# Mutating a minibinder against a TfoX/Sxy family protein

The starting design was a 67-residue helical minibinder lying across the strands and loops of its target, a TfoX/Sxy family protein from Hyphomicrobiales (possibly a single domain of it).

Target: MLDEDFLFEVFGPFGRVRLKRMFGGRAIYLDGLVVALEIGEVVYLKADAVTEDAFRDEGLDQFVYEAKGRVVRLPYWRCPEAAFDDAEALRPWIERARGASLRAEAAKAAKGPPKPRGPAKRPKSKTTPGSGQPTA

Starting binder: RSLLEELADRLFAARSDEEADRVLAAGWERIDFTMETFDRLLERAERIGQVEAFLRRLKRFVSNLPQ

Here is the predicted structure of the unmutated complex.
Amino acid sequence: MLDEDFLFEVFGPFGRVRLKRMFGGRAIYLDGLVVALEIGEVVYLKADAVTEDAFRDEGLDQFVYEAKGRVVRLPYWRCPEAAFDDAEALRPWIERARGASLRAEAAKAAKGPPKPRGPAKRPKSKTTPGSGQPTA
Amino acid sequence: RSLLEELADRLFAARSDEEADRVLAAGWERIDFTMETFDRLLERAERIGQVEAFLRRLKRFVSNLPQ
Repeated sequence: MLDEDFLFEVFGPFGRVRLKRMFGGRAIYLDGLVVALEIGEVVYLKADAVTEDAFRDEGLDQFVYEAKGRVVRLPYWRCPEAAFDDAEALRPWIERARGASLRAEAAKAAKGPPKPRGPAKRPKSKTTPGSGQPTA
Repeated sequence: RSLLEELADRLFAARSDEEADRVLAAGWERIDFTMETFDRLLERAERIGQVEAFLRRLKRFVSNLPQ
């Protein structure tokens, strides 16, 4: 596992960081949104159909769960390591991850049976999570 | 009986992807989801013939981790 102080230093400029243990590493949240997984000392950023080509274009690998001859591609792609030293180089990657997470939350809200409340999530808050009441 | 075994029982009894999401979210709060956790769940899925449903539900869950 990477040092927690390192993860807080790298992600901290972009919002409130929370770490939760998983996969022998961590899920990394900014302002209540999952933006990354840290697995095997590698940081993988959340992506989706809107953003994954940015990773492919840079030759960055997708995280794959492999067991018993089965392969499941998960929507997390390797963060360019050179960006860890430069918050401004990292910023567009963080915004892509935040966007993918917000779109996933919006998709959940569209399918939820409870009544939706309020406007769509705020995609650009760096300091507080949108109270985004995705339904359900 | 372990917490993982209780989780597995409920997960593989789930009748919908939404029910499976709720079971996994509850487990997320109570146990560490390691690679070994998913490997053990996959082994059970193979024994009971639910591999495709399990892999789909795993992907759904990891794609939308609870807050």

Binder helix 4 ran along target R70, V72 and L74, while helix 3 met target F23, Y65 and K68. Binder W28 lay against target K20 and M22, and the tail reached target Y29 and V34.

All structures and binding outcomes here were computed, and none came from an experiment. Each step mutated the best design so far, the incumbent, and was judged against it.

## Step 1: D32S/D39G

D32S/D39G came out behind in the prediction. Neither position touched the target consistently before or after, so contacts did not explain the loss. Glycine may have destabilized helix 3.

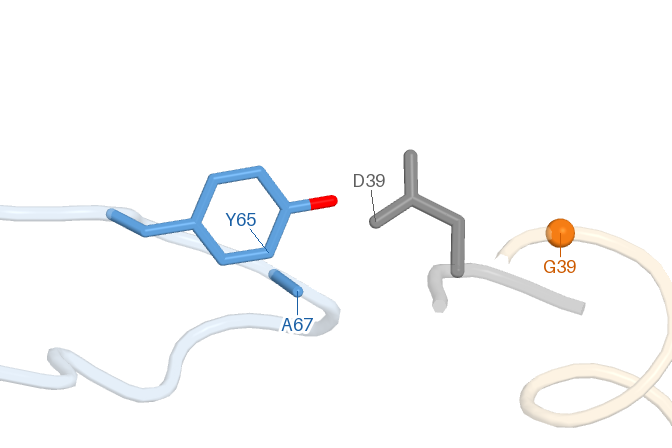
D39G near target Y65 and A67, with the old side chain gray, the new one orange and target residues blue. Here and below, any dashes link polar atoms that lie close in one sampled model; the description keeps to bonds found in a majority of the models.

## Step 2: M35V/L55G

M35V/L55G was predicted to impair binding severely. M35 in helix 3 had covered target F23, and L55 in helix 4 had rested against target R70 and V72. The variant could not be placed reliably, perhaps because both helices lost nonpolar surface.

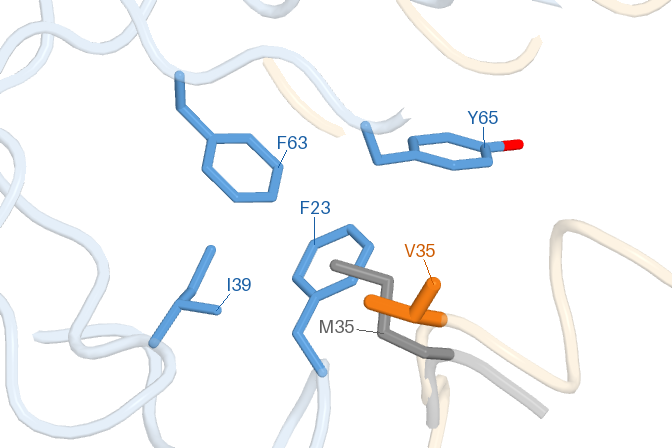
M35V beside target F23, F63 and Y65.

## Step 3: L65F/P66A

The tail mutations L65F/P66A were computed to be unfavorable. L65 had contacted target V34, and P66 had made a backbone hydrogen bond to target Y29. Their replacements only grazed that patch and the binder moved, suggesting that the original tail fitted it more closely.

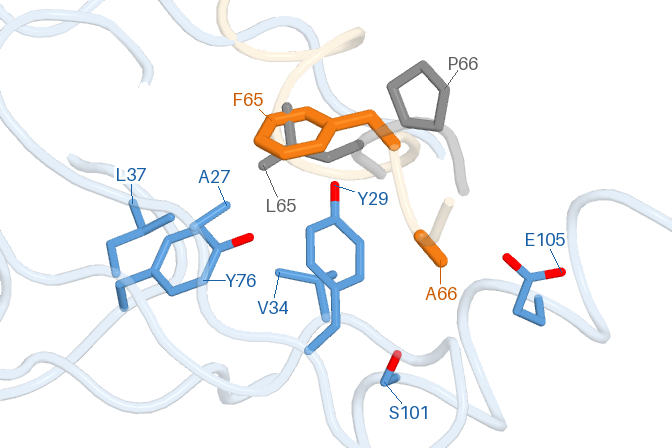
L65F/P66A with target Y29, V34 and L37.

## Step 4: F33Y/E43L/L55F

F33Y/E43L/L55F was predicted to be harmless but no help, so the incumbent stayed. Loop residue 33 kept its hydrogen bond with target F23, which used only backbone atoms. L43 merely brushed target K68. F55 retained leucine's contacts with target R70 and V72, so a larger hydrophobe seemed acceptable there.

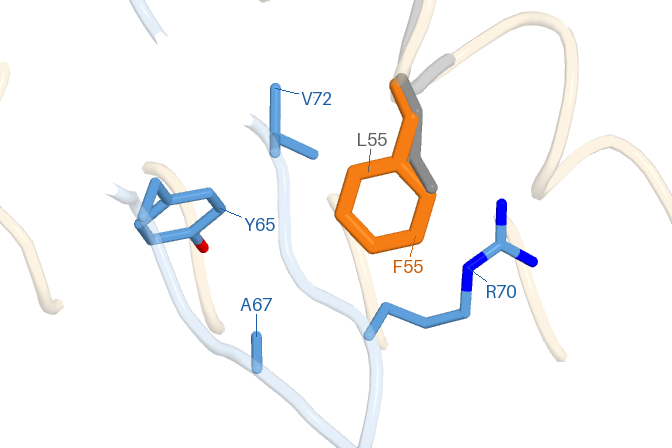
L55F beside target Y65, R70 and V72.

## Step 5: D32Y/E52D/L65F

D32Y/E52D/L65F came out far behind in the prediction. Y32 gained contact with target R21, and F65 reached target M22 and A27 as well as V34. However, shortening E52 in helix 4 removed its salt bridge to target R70, and binder W28 lost its backbone hydrogen bond to target K20. Those losses may have outweighed the added packing.

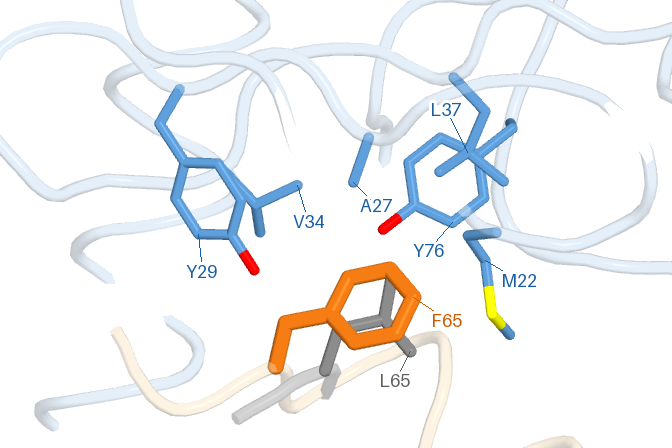
L65F among target M22, A27 and V34.

## Step 6: L42A/E43D

L42A/E43D was predicted to improve binding and became the incumbent. In helix 3, A42 still touched target K68, and D43 formed a salt bridge to it that E43 had not. Binder F38 also gained target M22, and binder L55 gained target Y65. The shorter side chains may have let the helix settle better, though neither mutation was tested alone.

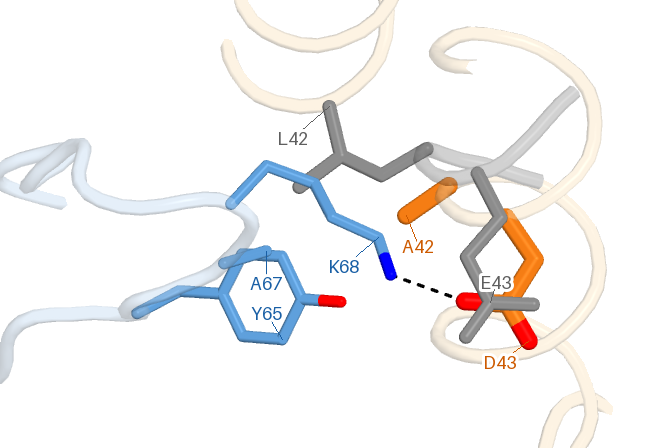
L42A/E43D next to target Y65, A67 and K68.

## Step 7: A25P/A42M/E46F

A25P/A42M/E46F was computed to be highly unfavorable. A42 and E46 had both contacted target K68, E46 with a salt bridge that phenylalanine cannot make. A25 had no lasting contact, but proline could have disrupted helix 2. No dependable binding arrangement emerged to distinguish these explanations.

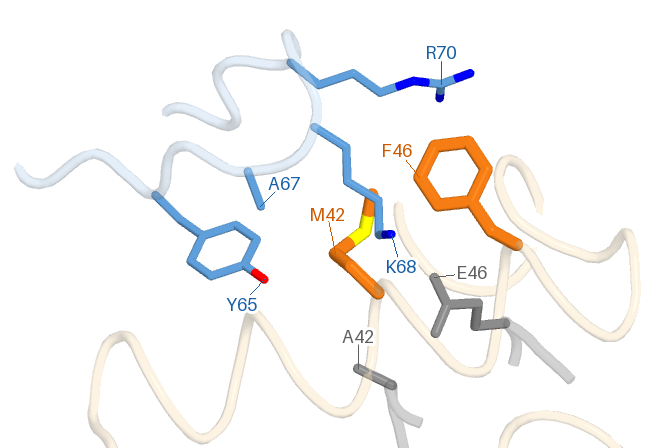
A42M/E46F near target K68 and R70.

## Step 8: K59V

K59V was predicted to diminish binding. Valine preserved this helix 4 position's packing with target V72 and L74 but lost the hydrogen bond to the backbone of target R73. Binder F38 and V62 also lost touch with target M22. Lysine probably suited the site by combining a long nonpolar stem with a hydrogen-bonding tip.

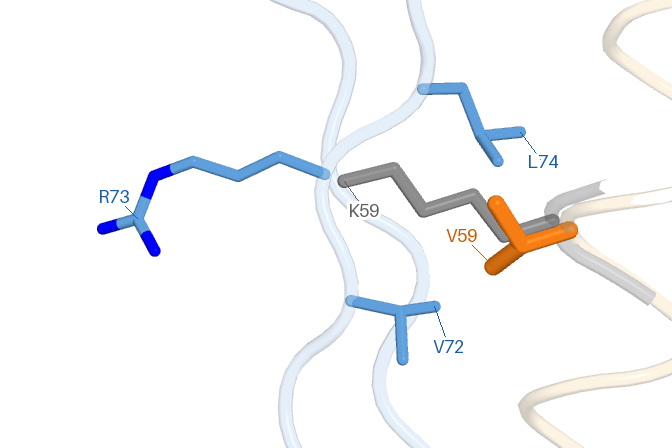
K59V alongside target V72, R73 and L74.

## Step 9: L55D/K59Q

In the prediction, L55D/K59Q fell far behind. D55 gained a salt bridge with target R70 but lost target Y65. Q59 kept the bond to the backbone of target R73 while giving up target V72 and L74. The new charge pair apparently could not replace the lost packing.

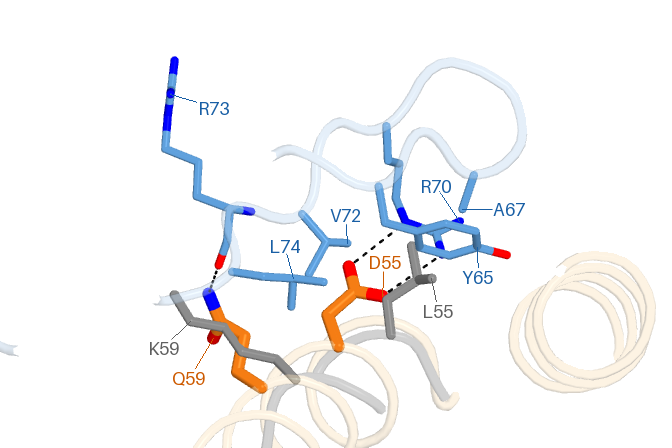
L55D/K59Q with target Y65, R70, V72, R73 and L74.

## Step 10: A26S/M35A/L55K

A26S/M35A/L55K was predicted to be harmful. Position 26 stayed out of the interface, A35 lost methionine's contacts with target F23 and Y65, and K55 kept only target V72. The binder repositioned, losing backbone hydrogen bonds to target K20 and F23. Repulsion between the new lysine and target R70 may have contributed.

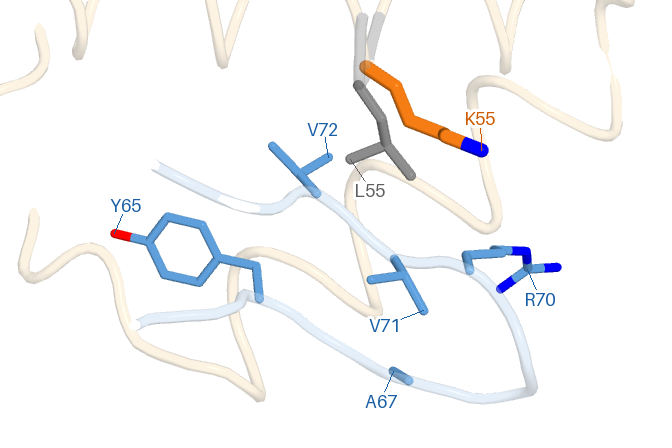
L55K near target Y65, R70 and V72.

## Step 11: L65E

L65E alone was predicted to diminish binding sharply. Glutamate still touched target V34 but no longer M22, and binder V62 lost its backbone hydrogen bond to target Y76. New salt bridges elsewhere, to target K20 and R21, did not compensate. The likely cost was placing a charge against a hydrophobic patch.

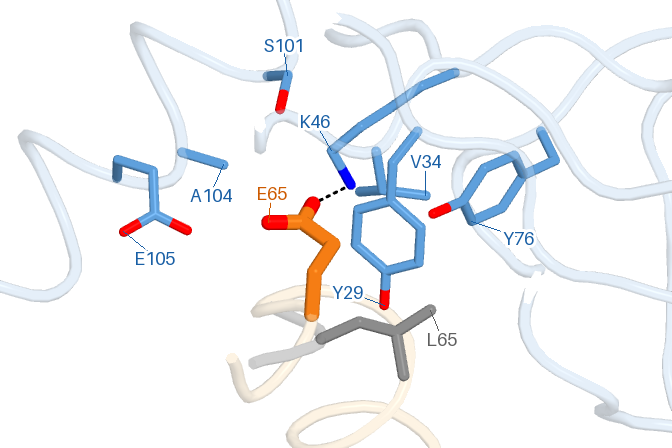
L65E among target Y29, V34 and Y76.

## Step 12: D43E/E52L/L58D

D43E/E52L/L58D was computed to be strongly unfavorable. D43 and E52 had formed salt bridges with target K68 and R70, respectively, and L58 in helix 4 had leaned on target Y65. The mutations put all of these at risk, but the variant's placement was too uncertain to show which mattered.

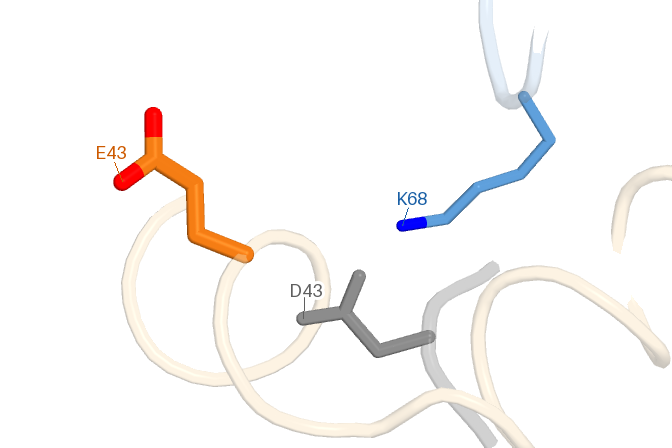
D43E beside target K68, with the variant overlaid on the earlier design's pose.

## Step 13: M35Q

M35Q came out about level in the prediction and was not kept. Glutamine held on to target F23 but not Y65, while binder D32 gained a salt bridge to target R21. A polar side chain of similar length seemed an adequate substitute.

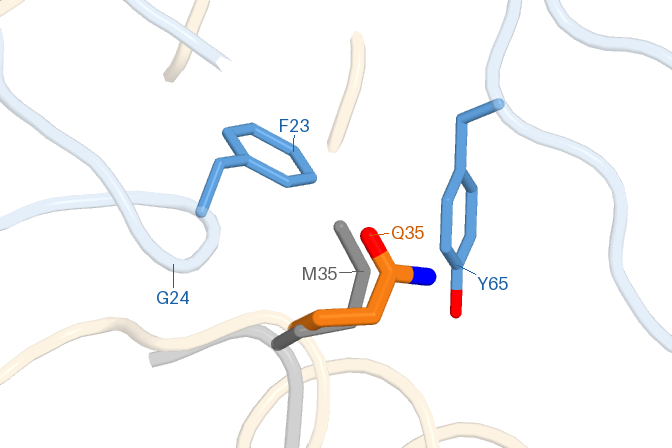
M35Q near target F23, G24 and Y65.

## Step 14: V62R

V62R was predicted to be very harmful. In helix 4, valine had nestled among target M22, F23, L74 and Y76. With arginine there was no convincing model of the complex, probably because this nonpolar site could not accommodate a long, charged side chain.

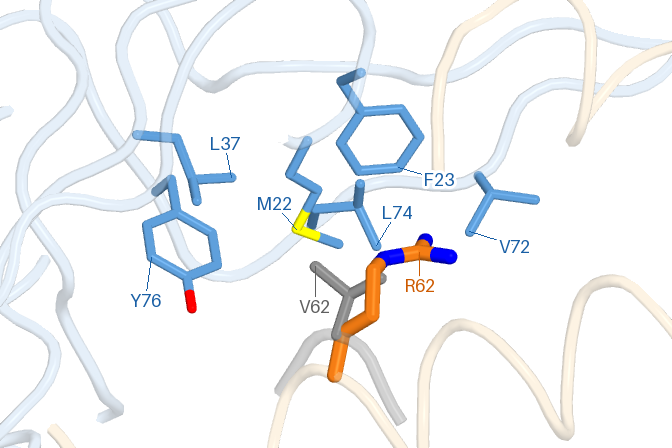
V62R among target M22, F23, L74 and Y76, with the variant superimposed on the earlier design's pose.

## Step 15: W28R

W28R was predicted to boost binding and was carried forward. In helix 2, tryptophan had lain against target K20 and M22. Arginine instead hydrogen-bonded to target Y29 and the backbone of target R21, while remaining beside the like-charged K20. Binder E29 formed a salt bridge with that lysine, possibly offsetting the repulsion, and binder D39 gained a backbone hydrogen bond to target Y65.

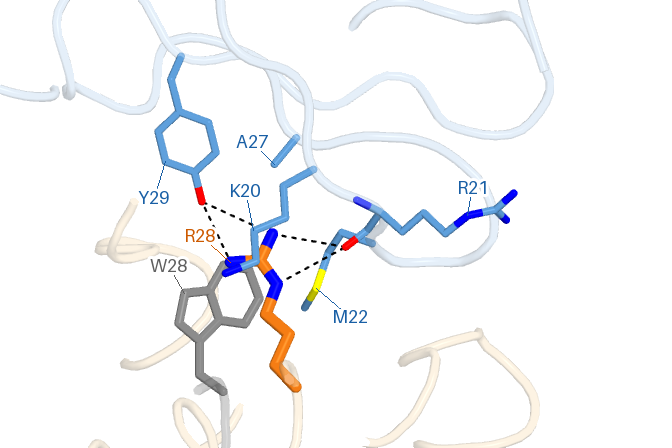
W28R with target K20, R21, M22 and Y29.

## Step 16: A42F/L65R

A42F/L65R was predicted to impair binding greatly. A42 had sat against target K68, and L65 against target M22 and V34. The variant found no trustworthy placement. Charge at position 65 was again a plausible cause, though bulk at 42 could also have hurt.

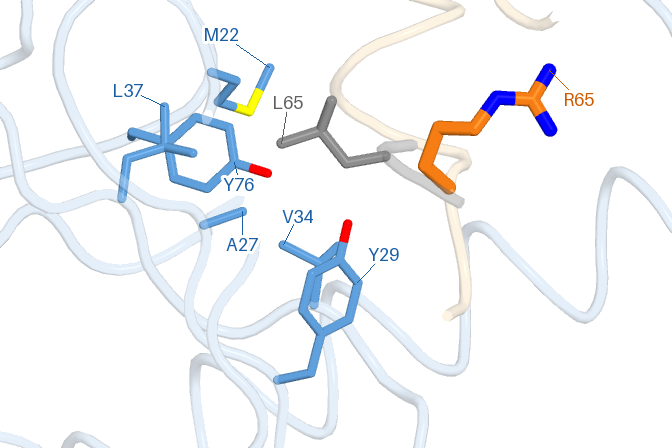
L65R near target M22, V34 and L37.

## Step 17: L7V/T37V/I48E

L7V/T37V/I48E came out ahead in the prediction and became the incumbent. None of these positions, in helices 1 and 3, engaged the target consistently before or after, so the benefit was presumably indirect. As the binder shifted, its D32 hydrogen-bonded to the backbone of target F23 and G24, and its F33 packed against target F23. Binder R28 lost its bond to target Y29, and binder E29 its salt bridge to target K20.

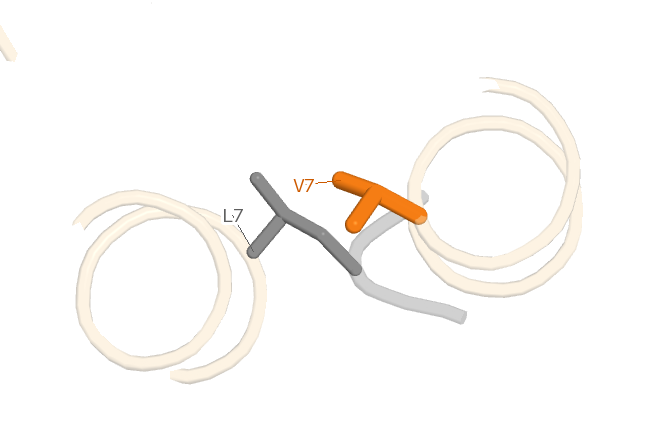
L7V, with no target residue near enough to draw.

## Step 18: V51F

V51F was computed to be roughly neutral, leaving the incumbent in place. In helix 4, phenylalanine added target A67 to valine's contacts with target K68 and R70. Meanwhile, binder A42 lost target K68 and binder L55 lost target Y65, so gains and losses may have cancelled.

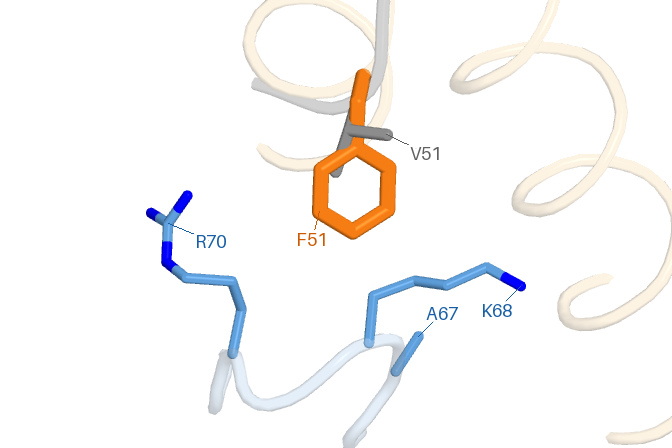
V51F beside target A67, K68 and R70.

## The final design: L7V/W28R/T37V/L42A/E43D/I48E

The best design was the one from step 17. It came out far ahead of the start in the prediction, with a confidently modelled interface.

Final binder: RSLLEEVADRLFAARSDEEADRVLAAGRERIDFTMEVFDRLADRAEREGQVEAFLRRLKRFVSNLPQ

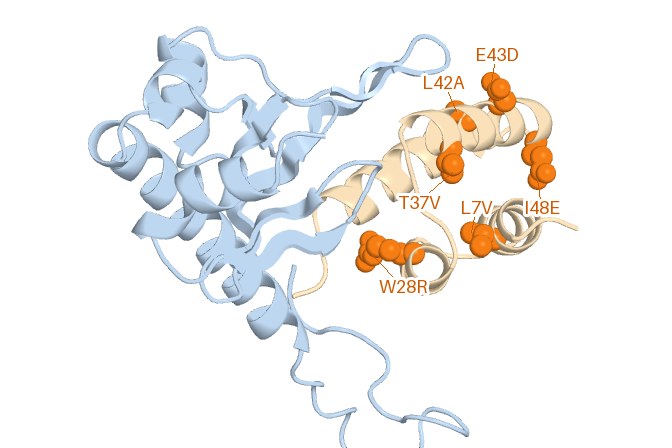
The whole final complex, with the target pale blue, the binder pale orange and side chains that differ from the start as orange spheres.

## What this target wants from a binder

The predictions favored a nonpolar face along binder helix 4 and the tail: L55 against target Y65, R70 and V72, V62 against target F23 and L74, and L65 against target M22, F23 and L37. Binder F38, L58 and F61 added cover over target F23 or Y65. At binder position 59, they preferred lysine, which both packed and bonded to the target backbone.

Around that face, the favored design surrounded target K68 with a small A42 and acidic D43 and E46. Binder D32 and D39 supplied hydrogen bonds to the target's F23 loop and Y65. Arginine beat tryptophan at binder position 28, although its contacts did not persist in the final interface, and position 35 accepted methionine or glutamine.

The clearest things to avoid, each computed in isolation, were arginine at binder position 62, glutamate at 65 and, less severely, valine at 59. Glycine or charge at 55, aspartate at 58, phenylalanine or arginine at 65, bulky replacements for A42, and glycine or proline within helices were also disfavored in the predictions, but only alongside other mutations, so their individual costs remained uncertain.